Scientist: The target is a DUF4177 domain-containing protein from Alteromonadales: MSKKIWNVKFIAGNPEIFTAVKIADKSPFTRAAANEAFENLASKGWRVWVEHVDTGERIAESSAEKQYSTQ

The starting antibody Fv, numbered sequentially along each chain: VH: QVQLVESGGGVVQPGRSLRLSCAASGFTISDYNMHWVRQTPDRGLEWVAIIMYGGDEKFYADSVKGRFTISRDNYKNTLYLQMNSLRAEDTAVYFCARTGGKRKKNRGFEYWGQGTLVTVSS VL: DIQMTQSPSTLSASVGDRVTITCRASQSVSSYLAWYQQKPGKAPKLLIYKASSLQTGVPSRFSGSGSGTEFTLTISGLQPDDFVTYYCLQRLGLYTFGQGTKVEIK

The two are predicted to dock like this:
């Protein structure tokens, strides 16, 4: 069984007011589920990445130049 | 004009609790994002917590999550930090600070109090 | 979390010198970086916001530049009151300060 060891994180908020790193709901994920969550958030234009829960190793990230999400 | 005055610091033993207060004047505290920031000689400045204007949405540094609670009393125009399960590494000068809010853009911490010292030791 | 690495930790200079302090972020913070000055026993004072904008009441000898991951604070023509400590702050992912740079008289 695939381990759930991948957090999907993104930057949320309005940078003119306040922005924070947030963790996607249901984190941590298996690798396959993390890639799916990442692609969903990245397709919406969020600055998002996938990292290991213990080591912080990044296995995916969106462009640094994309706009930040507003929730 | 804008003033922030912290109080409630002191010497406490590890595992104990302490509540800090920050009296605000010259502005309505609920219109702004309010913060606690702490400082030690060896670790420098460390952001601790924010409470967002208008509501009670809050964020914390990982080092204090689950132990510290930021809050405010809009009637008294006062910000609080409840510090539970205190550790030696929580020893610091604690500042309250204001960033932007409902009608002001965030430039970073523009206004600070004078700080209050918390010492956690046996 | 976004880490900030500030360099140098200590800088020796003379009155009138031009000095440069650098901050590097572990990931892009766009232009959401500020610079603070702190005198002993006092709260920090905002100097530069949004990487390069001078805060009201701050002398023009202070300037900031950079975007993304690398930022600099430049002080042109150091004055006696400038021999204090400086911090950068990122504010894109919560808030993270650099570890500080103490500017000392040579």
């Amino acid at each position: 069984m695939s381990k759930k060891i991948w957090n999907v994180k993104f930057i949320a908020g309005n940078p003119e007011i306040f922005t924070a790193v947030k963790i996607a709901d249901k984190s941590p994920f298996t690798r396959a589920a993390a890639n799916e969550a990442f692609e969903n958030l990245a397709s919406k234009g969020w600055r998002v990445w996938v990292e290991h829960v213990d080591t912080g190793e990044r296995i995916a990230e969106s462009s640094a130049e994309k706009q930040y999400s507003t929730q | 004009q804008v003033q922030l005055v912290e109080s409630g610091g002191g010497v406490v033993q590890p595992g104990r609790s302490l509540r800090l207060s920050c009296a605000a004047s010259g502005f309505t505290i609920s219109d702004y994002n309010m913060h606690w920031v702490r400082q030690t000689p060896d670790r420098g400045l460390e952001w601790v917590a924010i409470i967002m204007y208008g509501g009670d949405e809050k964020f914390y540094a990982d080092s204090v999550k689950g132990r510290f609670t930021i809050s405010r009393d809009n009637y008294k125009n006062t910000l609080y930090l409840q510090m539970n399960s205190l550790r030696a590494e929580d020893t610091a000068v604690y500042f309250c600070a204001r960033t932007g809010g409902k009608r002001k853009k965030n430039r970073g911490f523009e206004y600070w109090g004078q700080g209050t010292l918390v010492t956690v030791s046996s | 979390d976004i880490q900030m690495t500030q360099s140098p930790s200590t800088l020796s200079a003379s009155v009138g010198d031009r000095v440069t302090i650098t901050c590097r972020a572990s990931q892009s913070v766009s232009s959401y970086l500020a610079w603070y000055q702190q005198k002993p026993g006092k709260a920090p004072k905002l100097l530069i916001y949004k990487a390069s904008s001078l805060q009201t009441g701050v002398p023009s000898r202070f300037s900031g530049s950079g975007s993304g991951t690398e930022f600099t604070l430049t002080i042109s023509g150091l004055q006696p009151d400038d021999f204090v400590t400086y911090y950068c702050l990122q504010r894109l992912g919560l808030y993270t300060f650099g570890q500080g740079t103490k500017v000392e008289i040579k």

Colleague: Structures and outcomes here are computed rather than measured, with each effect resting on a prediction model's score for the interface.

Scientist: What does VL S28T/Y32L do in CDR-L1?

Colleague: The VL S28 backbone hydrogen-bonds to target R47, and VL Y32 rests against target P15. The modelled interface holds level, so the starting design remains the incumbent. Threonine keeps the bond and adds packing with R47, while leucine only grazes P15 and T19. A small gain may offset a small loss.

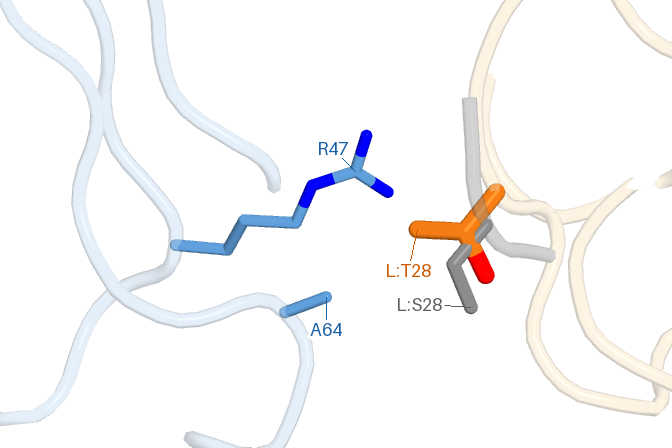
VL S28T near target R47 and A64, with the old side chain gray, the new one orange and target residues blue. Here and below, any dashes link polar atoms that lie close in one sampled model; some don't hold up in repeat predictions, and the text doesn't count them.

Scientist: And VL Y32S/G93Y?

Colleague: Besides the tyrosine's contact with target P15, this involves a CDR-L3 glycine that skims target T19, A20 and V21. The mutant is inferior by the score and has no reliable pose. Lost ring packing or crowding at VL 93 could each be responsible.

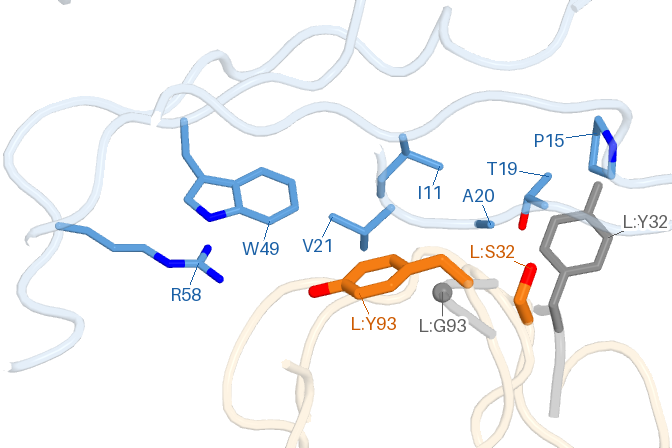
VL G93Y/Y32S with target P15, T19, A20 and V21 among the residues shown.

Scientist: What about VH N33G with VL S30G?

Colleague: VH N33, in CDR-H1, lightly touches target I17 and F18; VL S30 has no consistent partner. The score hardly moves, and the incumbent stays. The pose is too uncertain to say what the glycines do.

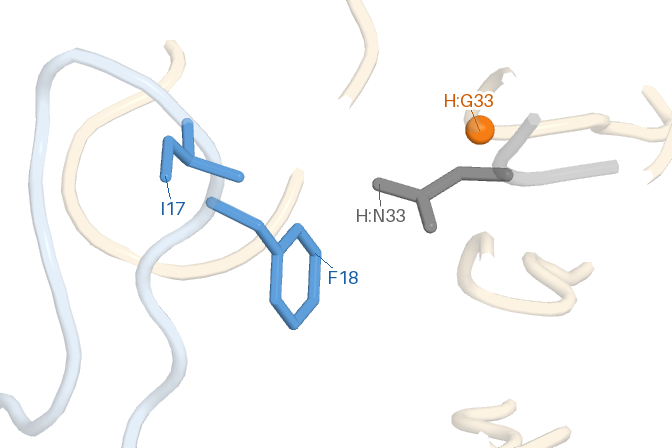
VH N33G beside target I17 and F18.

Scientist: Suppose that same lightly engaged asparagine becomes serine, VH N33S?

Colleague: That is comparable by the score, again without a dependable pose. The asparagine seems to add little to the score, though the uncertain poses limit that inference.

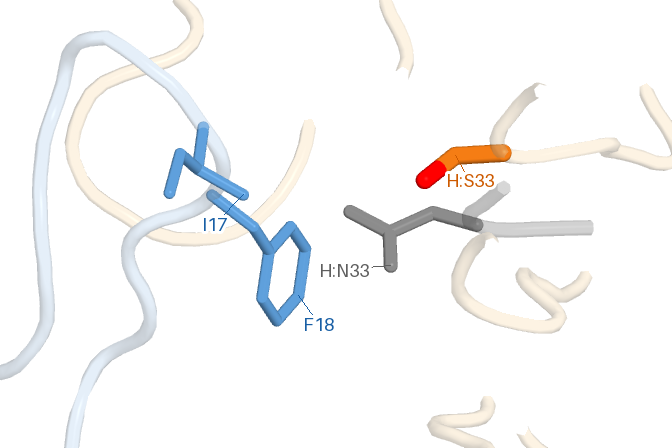
VH N33S beside target I17 and F18.

Scientist: VL V29, in CDR-L1, makes no lasting target contact. How does V29T fare?

Colleague: It ties with the incumbent and is set aside. The similarly sized threonine also stays clear of the target. A hydrogen bond appears between VH N33 and the target I17 backbone, without evident benefit.

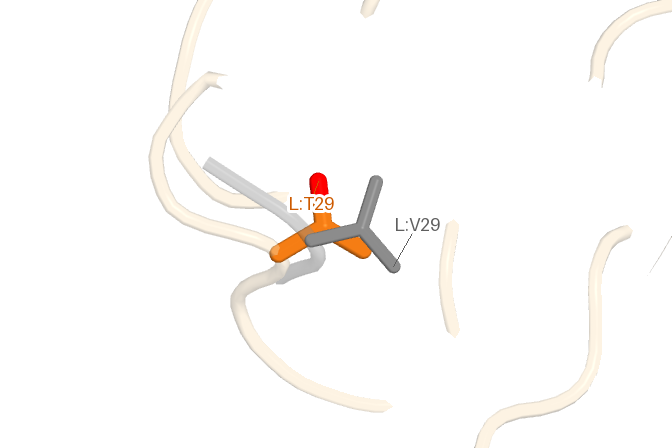
VL V29T, with no target residue close enough to draw.

Scientist: What happens with VH Y53R in CDR-H2?

Colleague: The tyrosine lies against target I17. The modelled interface neither improves nor deteriorates appreciably. Arginine only brushes I17, suggesting that this ring's packing is dispensable.

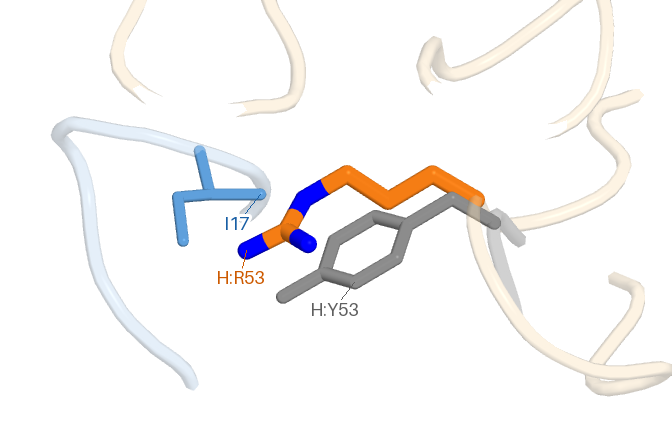
VH Y53R next to target I17.

Scientist: And VL Y32E/Y95W?

Colleague: These tyrosines contact target P15 and F18, respectively. The modelled interface deteriorates, with no trustworthy pose. Glutamate might be repelled by nearby target E16, or tryptophan might be too bulky; the pair cannot tell us which.

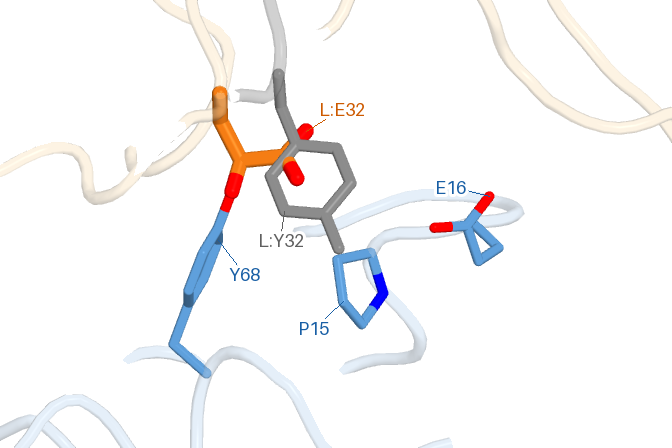
VL Y32E with target P15, E16 and Y68.

Scientist: What does VL L94F do in CDR-L3?

Colleague: The leucine sits against target F18 and A20, and its backbone hydrogen-bonds to that of T19. The modelled interface improves greatly, making this mutant the incumbent. Phenylalanine preserves those contacts and reaches V21, probably covering the hydrophobic surface more fully. The framework residue VL D1 also gains a salt bridge to target K9, although it comes close to the like-charged E51.

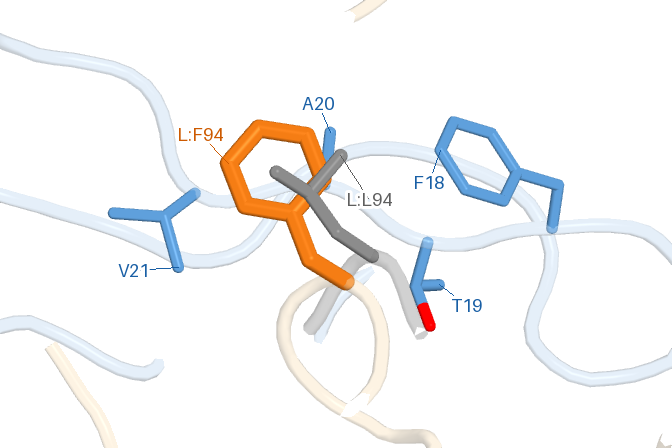
VL L94F along target F18, T19, A20 and V21.

Scientist: Building on that, how about VH G100S/K105N in CDR-H3?

Colleague: VH G100 has no regular contact, and VH K105 just reaches target E16. This mutant is superior by the score and becomes the incumbent. VH N105 makes a backbone-to-backbone hydrogen bond with E16, while VH S100 grazes E16 and I17. VH K104 now leans against both, though VL K50 loses its salt bridge to E16. The loop may be seated better, but neither change can take sole credit.

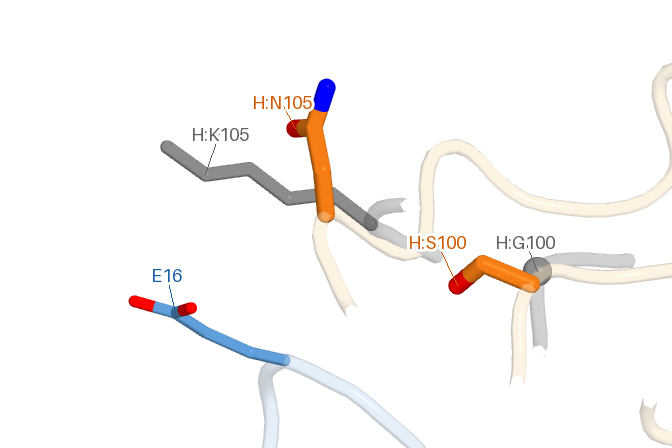
VH K105N/G100S near target E16.

Scientist: What comes of VL S30R/G93L?

Colleague: In the incumbent, VL S30 hydrogen-bonds to target E65, and VL G93 skims target I11 and T19 through V21. The modelled interface deteriorates sharply and the pose shifts. Leucine ends up against target G45, with arginine just touching F18. Perhaps leucine cannot fit where glycine sat, although arginine may contribute.

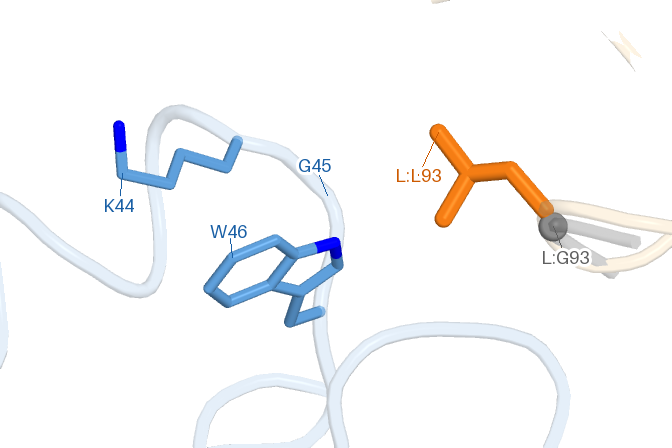
VL G93L with target K44, G45 and W46, the old binder overlaid on the new pose.

Scientist: VH K104 lies against target E16 and I17. What if we take K104S?

Colleague: It is inferior by the score. Serine retains only faint contact. VH N105 picks up packing with I17, but VH N106 loses its own, along with its hydrogen bonds to the E16 and I17 backbones. That disturbance of the loop may explain the decline.

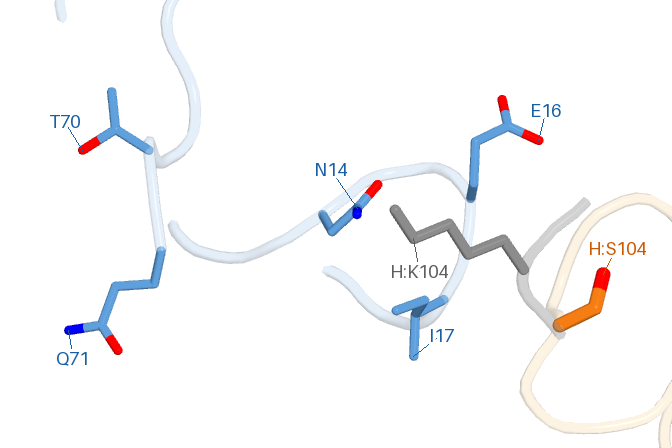
VH K104S near target N14, E16 and I17.

Scientist: And VH K104G, at the same position?

Colleague: The score is essentially unchanged, so lysine stays. Glycine also makes little contact, but VH N106 keeps its bonds and VL K50 regains its salt bridge to target E16. The lysine side chain therefore seems less important than preserving the loop's backbone contacts.

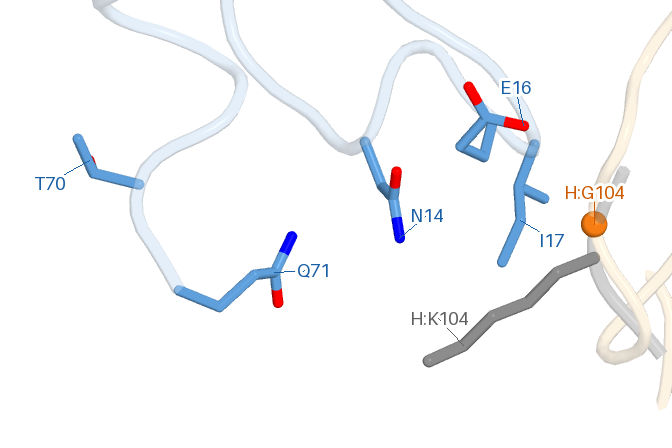
VH K104G near target N14, E16 and I17.

Scientist: How does VL S30N/Y95H compare?

Colleague: The serine bonds to target E65, and the tyrosine contacts target F18. By the score, the mutant is markedly inferior. Asparagine hydrogen-bonds to target Y68 instead, histidine still meets F18, and VH K104 loses its packing. A smaller, more polar ring may suit F18 poorly, but the changes are not separated.

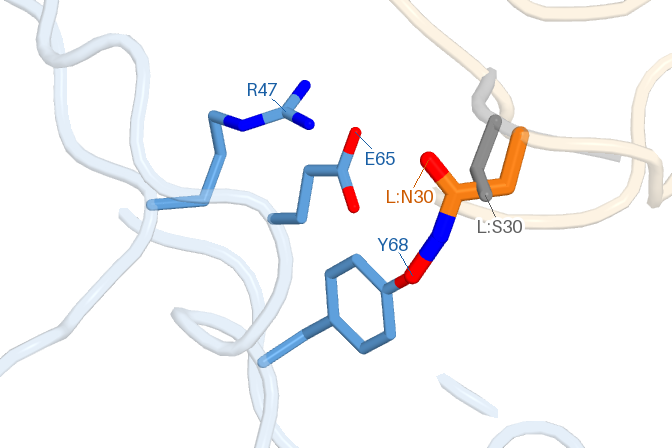
VL S30N with target R47, E65 and Y68.

Scientist: What about VL G93I alone, replacing the glycine close to target T19 through V21?

Colleague: The modelled interface deteriorates severely. The binder takes another pose, with isoleucine only grazing target K44. Tyrosine and leucine here also accompanied declines, suggesting that this stretch needs glycine's small size or backbone freedom.

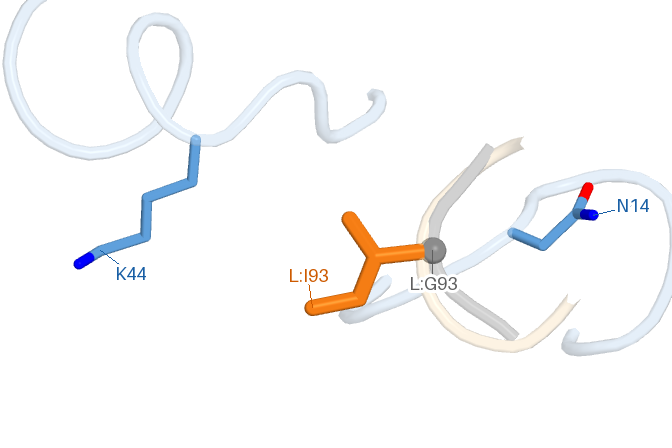
VL G93I with target N14 and K44, the old binder overlaid on the new pose.

Scientist: And VH G101L in CDR-H3?

Colleague: That glycine lightly touches target I17. The mutant is far inferior by the score. Leucine finds no stable partner, VH K104 loses its packing, and VH N106 trades its backbone-to-backbone bond with target E16 for another hydrogen bond to that residue. Glycine probably permits a loop shape that leucine disrupts.

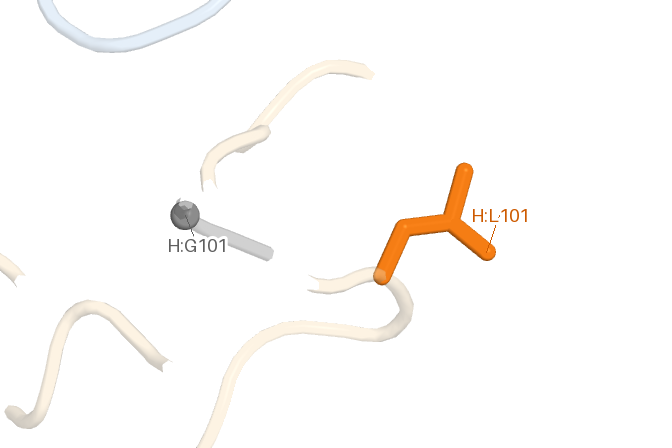
VH G101L, with the old binder overlaid on the new pose and no target residue close enough to draw.

Scientist: What follows from VH N105A with VL Y95R?

Colleague: The asparagine pairs with the target E16 backbone, and the tyrosine rests against target F18. The modelled interface deteriorates substantially. Alanine disengages, and VH Y53 and K104 lose their packing. Arginine still meets F18, joined by VH W47. Either an unsettled CDR-H3 or a charge beside the hydrophobic ring could be to blame.

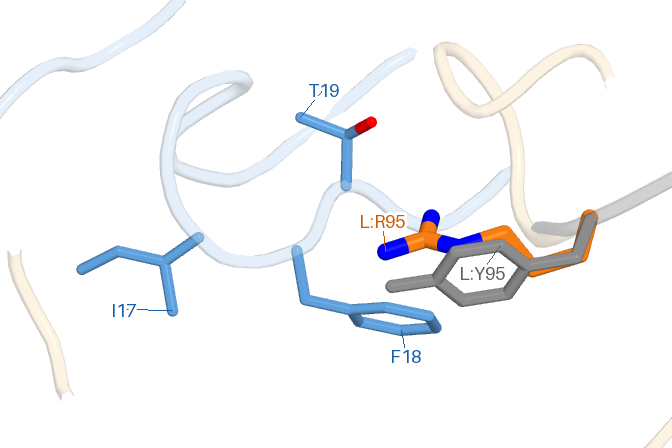
VL Y95R with target I17, F18 and T19.

Scientist: How does VL S30Y do, replacing the serine bonded to target E65?

Colleague: The modelled interface improves, and this mutant takes over as incumbent. Tyrosine nestles among target R47, S63, A64, E65 and Y68, and hydrogen-bonds to the S63 backbone. VL Y32 also gains packing and a hydrogen bond with Y68, although VL S28 loses its bond to R47. The large ring apparently fills space that serine leaves open.

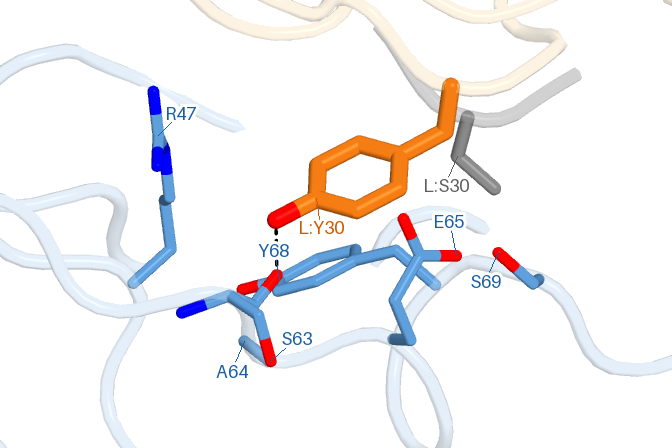
VL S30Y among target R47, S63, A64, E65 and Y68.

Scientist: From there, what about VH K104G with VL Y30R?

Colleague: The lysine contacts target E16 and I17, and the tyrosine occupies the patch just described. This mutant is much inferior by the score. Glycine makes only faint contact, arginine keeps just the packing with target Y68, and VL Y32 loses its hold on Y68. Since VH K104G was neutral earlier, losing the ring is the likelier cause, though that is not isolated here.

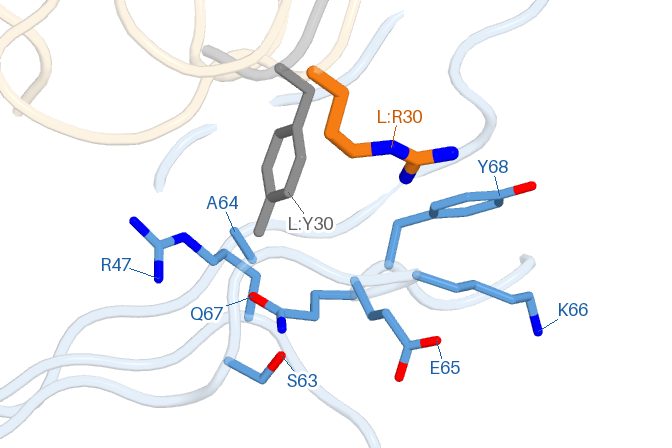
VL Y30R with target R47 and S63 through Y68.

Scientist: Which design is best overall?

Colleague: The one carrying VH G100S/K105N and VL S30Y/L94F. It is far superior to the start by the score, with a confidently predicted interface: VH: QVQLVESGGGVVQPGRSLRLSCAASGFTISDYNMHWVRQTPDRGLEWVAIIMYGGDEKFYADSVKGRFTISRDNYKNTLYLQMNSLRAEDTAVYFCARTSGKRKNNRGFEYWGQGTLVTVSS VL: DIQMTQSPSTLSASVGDRVTITCRASQSVYSYLAWYQQKPGKAPKLLIYKASSLQTGVPSRFSGSGSGTEFTLTISGLQPDDFVTYYCLQRLGFYTFGQGTKVEIK

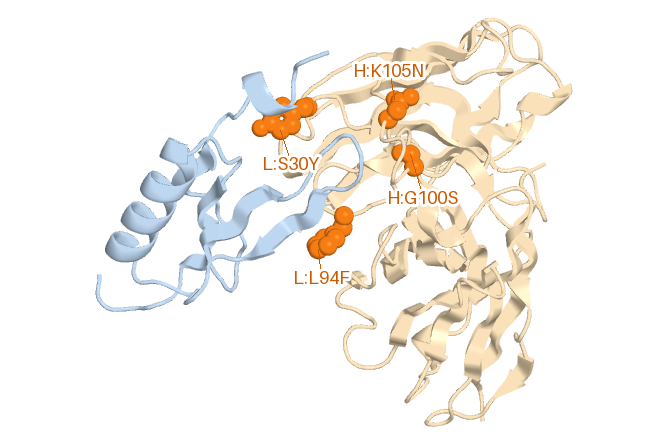
The final complex, with the target pale blue, the binder pale orange and side chains that differ from the start as orange spheres.

Scientist: So what does this target want from a binder?

Colleague: The predictions favor hydrophobic cover around target F18, supplied by VH I50, M52 and F59 and VL Y95, with phenylalanine at VL 94 extending across A20 and V21. They favor tyrosine at VL 30 for the patch around target E65 and Y68, supported by VL Y32. Backbone hydrogen bonds complete the interface: VL R91, L92 and F94 meet target T19, while VH N105 and N106 hold the E16–I17 loop.

Keep glycine at VL 93 and VH 101, and avoid changes that dislodge VH N106. Replacing VL Y95, or making VL 32 small or acidic, also looks unfavorable, although that evidence comes only from paired changes.